Client: My target is protein NrdI from Sphingobacterium: MVYFNIIKTPLLMAVYYDTKTGNVRNFIKKLLAMASNMIAININDINEGDVLLPGHLITYTTGSGSVPVTTQYFRERNFQSVLSISASGNKNWGKNFSVSGDILAERYALFLVHKFEMTGFEEDVKKVLKDIFSIEECRSRIL

My starting design is a 76-residue minibinder: MSELEELAIQLERLIIQIPMLGQHPEQSERLLRQARSFIRRAEEFLRRAPDDPEEARQYREALAELRRRLEEAERQ

In silico complex, binder last:
């Protein structure tokens, strides 16, 4: 008889987000409404001495089609804490749609989970949650 | 952070990402390219005879595992 049942599901998952006009913040609200074992941390509220759990980064694309400076700075100072990237953007920008996600994925060898428009729809939230859970499951098997 | 610690973190990240490729074929070429480039750089770093031979052996074993996973992913 097995003495223990080991639950491999993470007890708490971290999402780090950057937001300027509220699009990502509203996406985060939808995300948290669908997942109770998750905390969301605005990267602009993090102090340089803070100890950070590994987590999943959700950012926006600047009007010029680039990575926000605050997002870039966060990733460079917290290399060990970023497991994946998702990005918000505007489809009216054509090839520059959510391009910050592509830039970060190429620059830092990060897995790109999802690119979504503005605040995202329910299916965008479900896609992000599905892939975040899959990544966390894979990570727990390695540990 | 030491160079070995950065290598270990990047190696773990790459190993985690490879199982995700089946659901994300659009990222397959980039991820495989990045993993191959990482292996080349990691092997060059490890040839410089790191301070701890047992630690170097462990990293070489993990790199071999990454290489095996890349070969499997390329066949799919």
């Amino acid at each position: 008889m097995v003495y223990f049942n080991i639950i491999k599901t993470p007890l708490l998952m971290a999402v780090y987000y950057d937001t300027k006009t509220g699009n990502v913040r509203n996406f985060i609200k939808k995300l948290l409404a669908m997942a109770s074992n998750m905390i969301a941390i605005n990267i602009n509220d993090i102090n340089e001495g803070d100890v950070l759990l590994p987590g999943h980064l959700i950012t926006y694309t600047t009007g010029s089609g680039s990575v926000p400076v605050t997002t870039q700075y966060f990733r460079e100072r917290n290399f060990q804490s970023v497991l994946s990237i998702s990005a918000s953007g505007n489809k009216n920008w054509g090839k520059n749609f959510s391009v910050s996600g592509d830039i970060l994925a190429e620059r830092y060898a990060l897995f790109l989970v999802h690119k979504f428009e503005m605040t995202g729809f329910e299916e965008d939230v479900k896609k992000v949650l599905k892939d975040i859970f899959s990544i966390e499951e894979c990570r727990s098997r390695i540990l | 952070m030491s160079e070995l610690e950065e290598l270990a973190i990047q190696l773990e990240r790459l190993i985690i990402q490879i199982p995700m490729l089946g659901q994300h074929p659009e990222q397959s070429e980039r991820l495989l390219r990045q993993a191959r480039s990482f292996i080349r750089r990691a092997e060059e770093f490890l040839r410089r005879a790191p301070d701890d031979p047992e630690e170097a052996r462990q990293y070489r074993e993990a790199l071999a595992e990454l290489r095996r996973r890349l070969e499997e992913a390329e066949r799919q």

Where do they meet?

Consultant: The binder's first two helices cover a largely hydrophobic patch that includes target Phe79, Leu83, Phe111 and Ile135, with acidic Glu106 and Asp131 alongside. All structures and binding effects here are computed, not measured.

Client: What does L31K in helix 2 do?

Consultant: It is predicted to bind much more weakly. Binder Leu31 rests against target Phe111, whereas the lysine variant has no reliable placement. A charge may be poorly tolerated in these nonpolar surroundings.

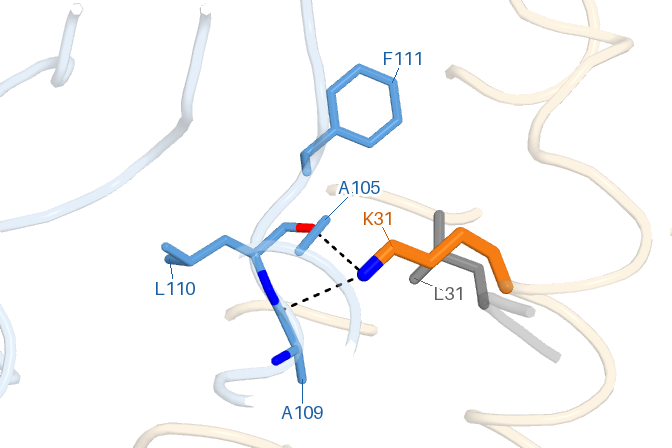
L31K near target Ala109 and Phe111, with the old side chain gray, the new one orange and target residues blue. Dashes in these pictures mark polar contacts in a single prediction; a bond that most other predictions lack is treated as absent in the text.

Client: And H24V, in the loop after helix 1?

Consultant: A large predicted loss, with no dependable bound structure. Binder His24 lies against target Phe111 and hydrogen-bonds to Lys127 and Asp131. Valine's side chain cannot form those bonds, which probably contributes.

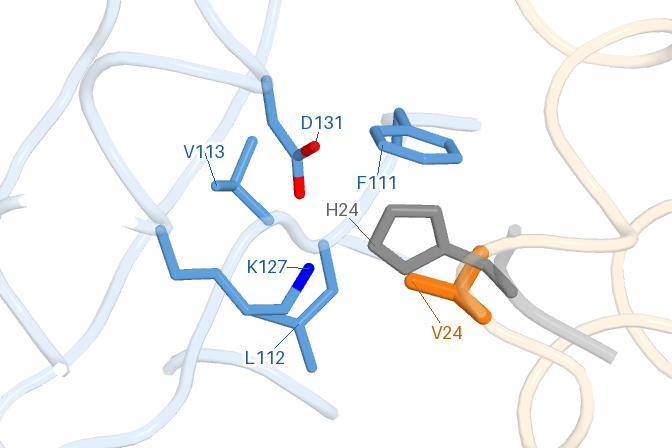
H24V beside target Phe111, Lys127 and Asp131.

Client: What about A49G, in the loop after helix 2?

Consultant: It is predicted to bind much more tightly and becomes the working design. Neither residue keeps contact with the target. Elsewhere, binder Ile16 gains target Cys138, while binder Arg30 and Leu31 lose their packing against target Glu106 and Phe111, respectively. These shifts don't explain the gain.

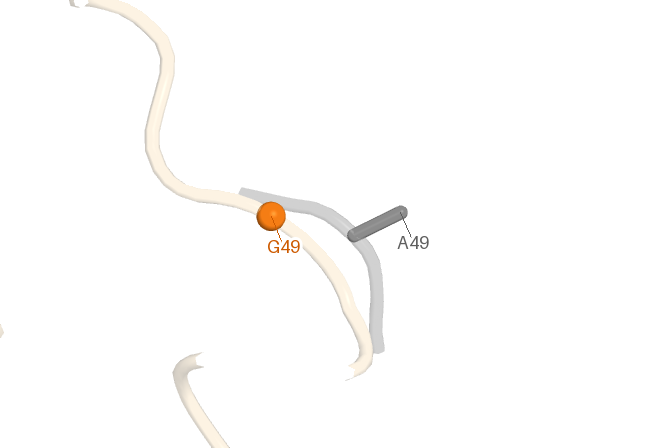
A49G, with no target residue close enough to draw.

Client: Suppose we combine R13I, L31V and E55K, one in each helix?

Consultant: That gives a predicted gain, and all three carry forward. Binder Arg13 hydrogen-bonds to the backbone of target Gln80 and Val82 and touches Leu83; isoleucine only grazes nearby hydrophobic residues. Those bonds therefore look dispensable. Binder positions 31 and 55 have no lasting contact before or after, and Arg30 regains target Glu106. No single change can take the credit.

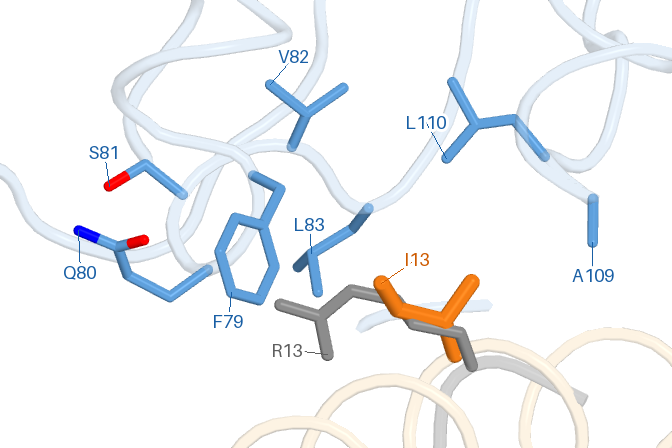
R13I near target Gln80, Val82 and Leu83.

Client: How do E6R and Q10E in helix 1 fare?

Consultant: The pair is predicted to bind better and joins the working design. Binder Arg6 touches target Phe79 less than glutamate does, and position 10 makes no stable contact either way, so the contacts offer no clear reason.

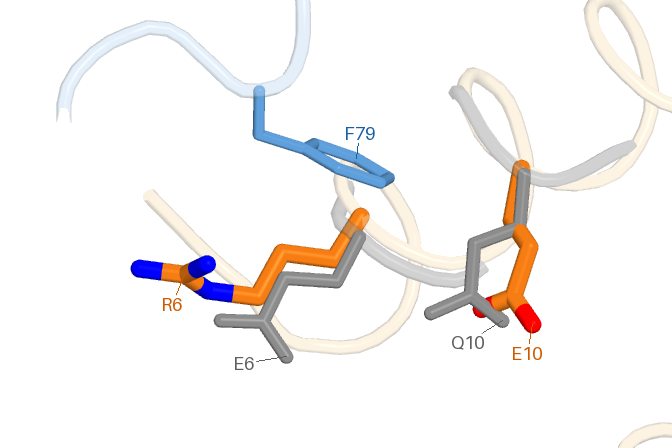
E6R and Q10E with target Phe79.

Client: What of L21Y and Q23I in helix 1, with Q27V in helix 2?

Consultant: This variant is predicted to bind far worse and cannot be placed with confidence. Binder Leu21 and Gln23 only brush the target, but Gln27 sits against target Phe111 and Leu112 and hydrogen-bonds to the latter's backbone. Losing that bond is a plausible cause, though not isolated here.

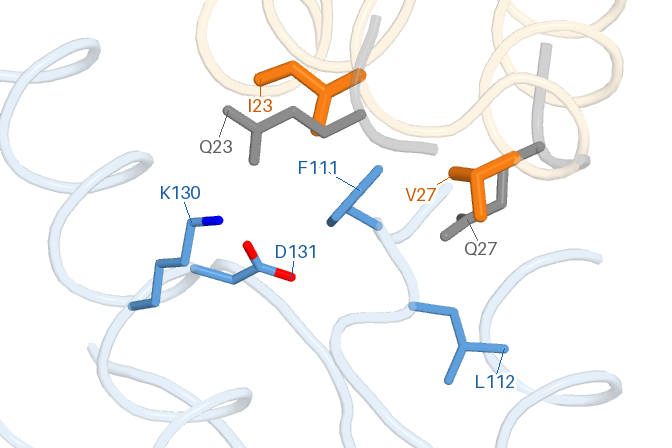
Q27V and Q23I laid onto the earlier design's pose, near target Phe111, Leu112, Lys130 and Asp131.

Client: And H24M in the loop, with R69D in helix 3?

Consultant: A large predicted loss. Binder Met24 still meets target Phe111 but lacks histidine's hydrogen bond to Asp131. Binder position 69 loses a faint contact with target Cys138, and binder Gln17 loses its bonds to the target backbone. Packing alone seems unable to replace these polar links, though either change could be responsible.

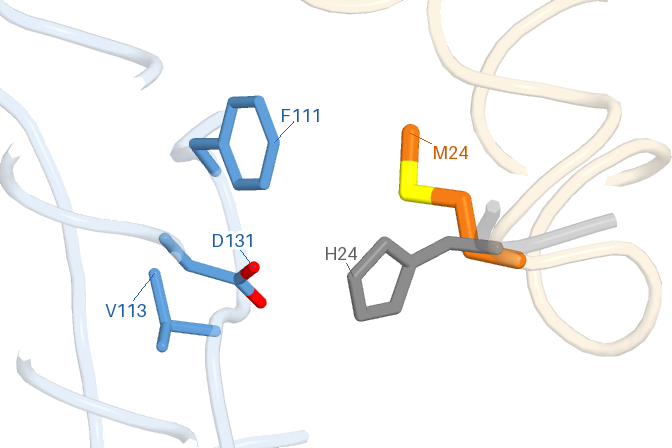
H24M beside target Phe111, Val113 and Asp131.

Client: What does Q27I do alone?

Consultant: It is predicted to bind much more weakly, and no trustworthy complex emerges. Like valine, isoleucine is branched and has no amide to bond with the backbone of target Leu112. That suggests binder position 27 needs glutamine's reach and polarity.

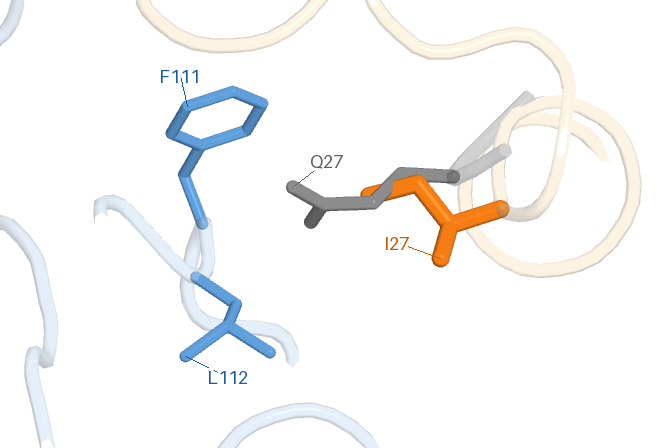
Q27I laid onto the earlier design's pose, beside target Phe111 and Leu112.

Client: How about R6W, I9W and E12Y along helix 1?

Consultant: Together they are predicted to bind worse. Binder Trp6 packs against target Phe79, Trp9 adds target Ile6, Leu83 and a bond to the Phe79 backbone, and binder Tyr12 adds a hydrogen bond to target Arg139. However, binder Ile16 loses target Ile135 and Cys138, and binder Gln17 loses target Leu110. The bulky rings may gain contacts at their neighbors' expense.

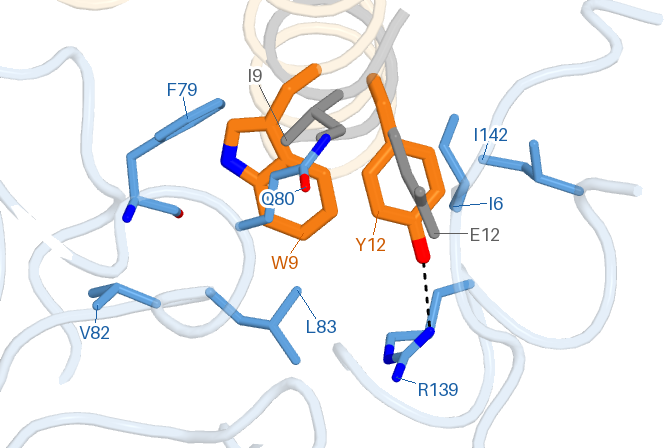
I9W and E12Y among target Ile6, Phe79, Leu83, Arg139 and Ile142.

Client: And I9Q by itself?

Consultant: A predicted loss. Glutamine touches target Phe79 and Gln80 just as isoleucine does, but a polar amide probably suits the phenyl ring less well. Binder Ile16 also loses target Ile135 again.

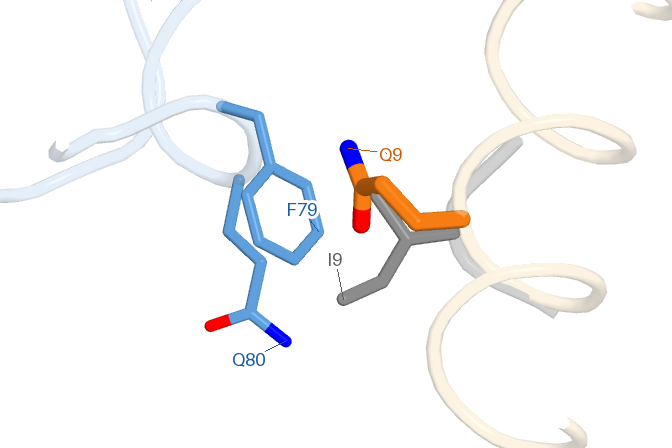
I9Q beside target Phe79 and Gln80.

Client: What happens with I13K and Q17F in helix 1?

Consultant: The variant is predicted to bind far worse. Binder Phe17 keeps glutamine's packing against target Leu110 and Phe111 but forfeits its bonds to the backbone of Ala109 and Phe111. Binder Lys13 bonds to the backbone of target Val82 but approaches target Arg75, another positive charge. Both the missing bonds and the repulsion could matter.

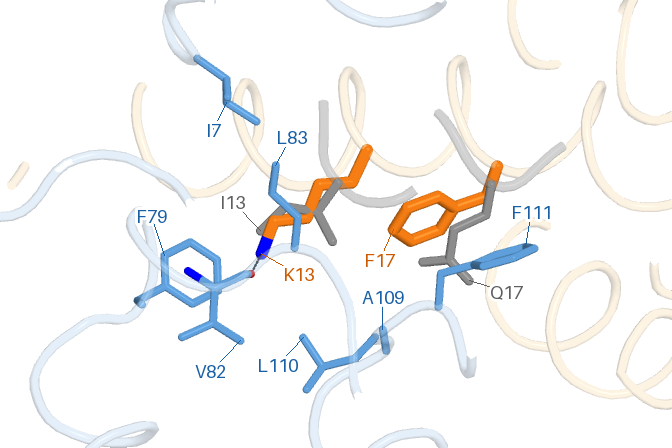
I13K and Q17F near target Val82, Ala109, Leu110 and Phe111.

Client: Take I16L in helix 1, with Q34H and R47A in helix 2.

Consultant: Predicted binding is about the same, so the working design stands. Binder Leu16 trades target Leu83 and Ile135 for Ile142. Binder His34 keeps the bond to the backbone of target Glu106 but drops the one to Ala105. Binder position 47 stays out of the interface.

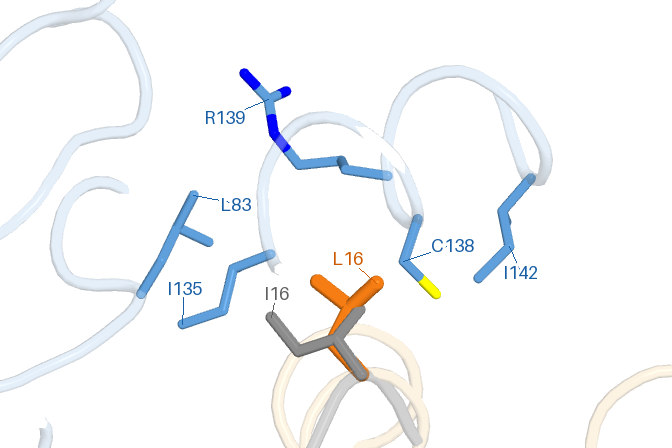
I16L among target Leu83, Ile135, Cys138, Arg139 and Ile142.

Client: What about M20Q and Q23D, late in helix 1?

Consultant: They bring a large predicted loss, leaving the bound arrangement uncertain. Binder Met20 nestles among target Phe111, Asp131, Ser134 and Ile135, where glutamine may be too polar. Binder Gln23 only skims target Asp131, but an aspartate there could repel it.

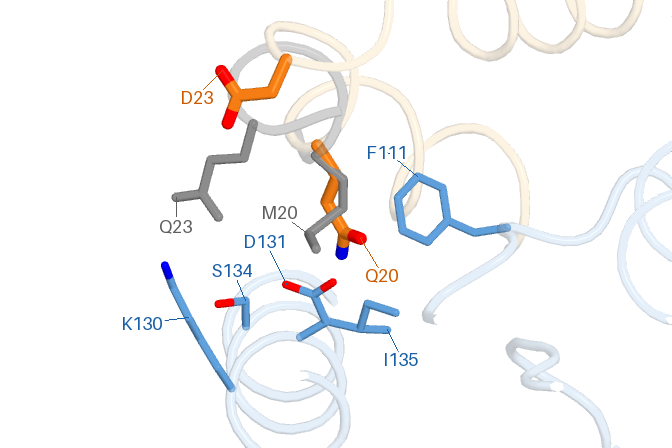
M20Q and Q23D laid onto the earlier design's pose, near target Phe111, Asp131 and Ile135.

Client: And H24Y in the loop?

Consultant: It is predicted to bind much more weakly. Tyrosine keeps the packing against target Phe111 and a hydrogen bond to Asp131, and adds one to Lys127, so contacts don't explain the loss. Considering valine and methionine too, histidine's size and shape may matter as well as its bonding.

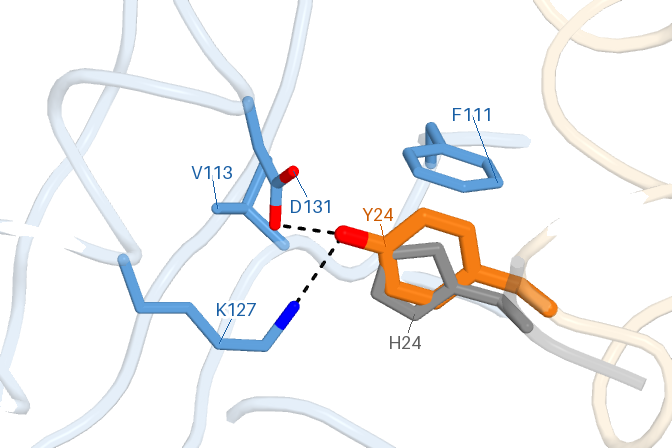
H24Y beside target Phe111, Lys127 and Asp131.

Client: What does Q34H do alone?

Consultant: Predicted binding is essentially unchanged. Histidine packs against target Glu106 and Ala109 without glutamine's bond to Ala105, and binder Arg30 loses its bonds to the backbone of target Ala105 and Leu110. This region appears forgiving.

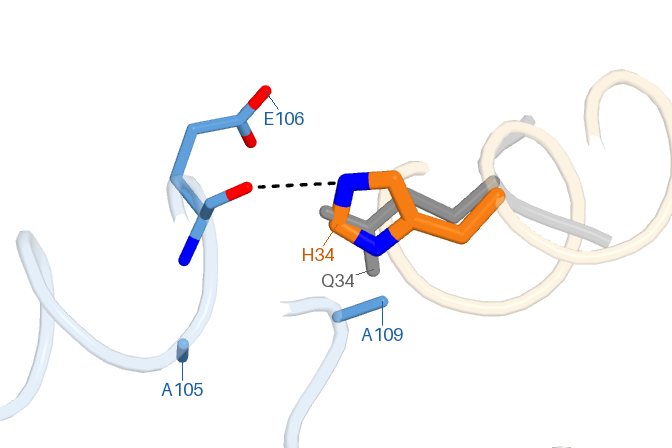
Q34H beside target Ala105, Glu106 and Ala109.

Client: And I16L with Q34H, leaving binder Arg47 in place?

Consultant: The prediction is again about level. The same contact shifts recur, with binder Leu16 still against target Cys138 and Arg139, so either aliphatic side chain seems to serve.

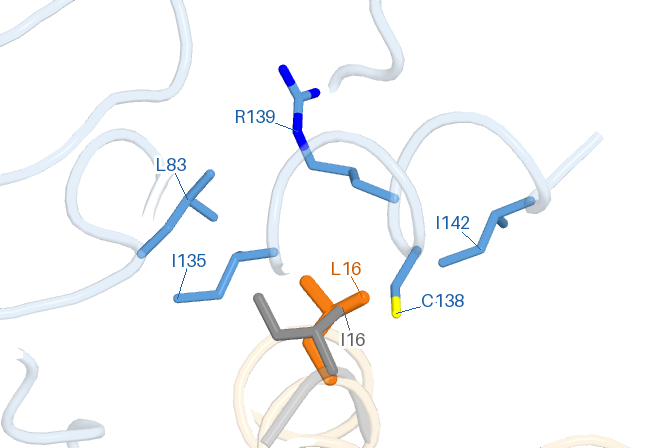
I16L near target Ile135, Cys138, Arg139 and Ile142.

Client: How about Q34H with A62G in helix 3?

Consultant: There is no clear predicted gain or loss, and neither change is kept. Binder His34 behaves as before, and position 62 has no persistent target contact with either residue. Binder Ile16 loses target Cys138 at no evident cost.

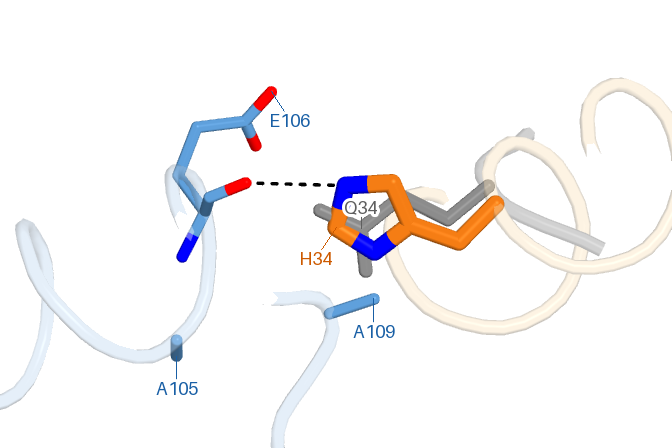
Q34H near target Ala105, Glu106 and Ala109.

Client: Which design comes out best overall?

Consultant: The one carrying E6R, Q10E, R13I, L31V, A49G and E55K. It is predicted to bind far more tightly than the start, with a confidently modelled interface: MSELERLAIELEILIIQIPMLGQHPEQSERVLRQARSFIRRAEEFLRRGPDDPEKARQYREALAELRRRLEEAERQ

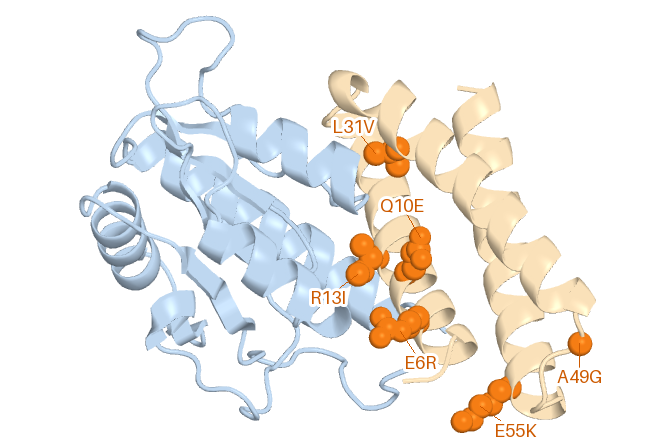
The final complex, with the target pale blue, the binder pale orange and side chains that differ from the start as orange spheres.

Client: So what does this target want from a binder?

Consultant: The predictions favor surrounding target Phe111 with side chains that combine packing and well-placed hydrogen bonds. On the binder, that means glutamines at 17 and 27 to reach the target backbone, histidine at 24 facing target Asp131, and hydrophobic methionine at 20. The evidence for 17 and 20 comes only from combined changes.

They also favor isoleucine at binder position 9 against target Phe79, and isoleucine or leucine at binder position 16. Binder Arg30, Arg33 and Gln34 cover the region around target Glu106, with Arg33 forming a salt bridge. Histidine also serves at 34, while the arginines remain untested.

Avoid lysine at binder position 31, replacing His24, swapping those backbone-bonding glutamines at 17 and 27 for hydrophobic residues, and crowding helix 1 with aromatics. The predicted gains all come from changes at the interface's edge or away from it, with its central residues left intact.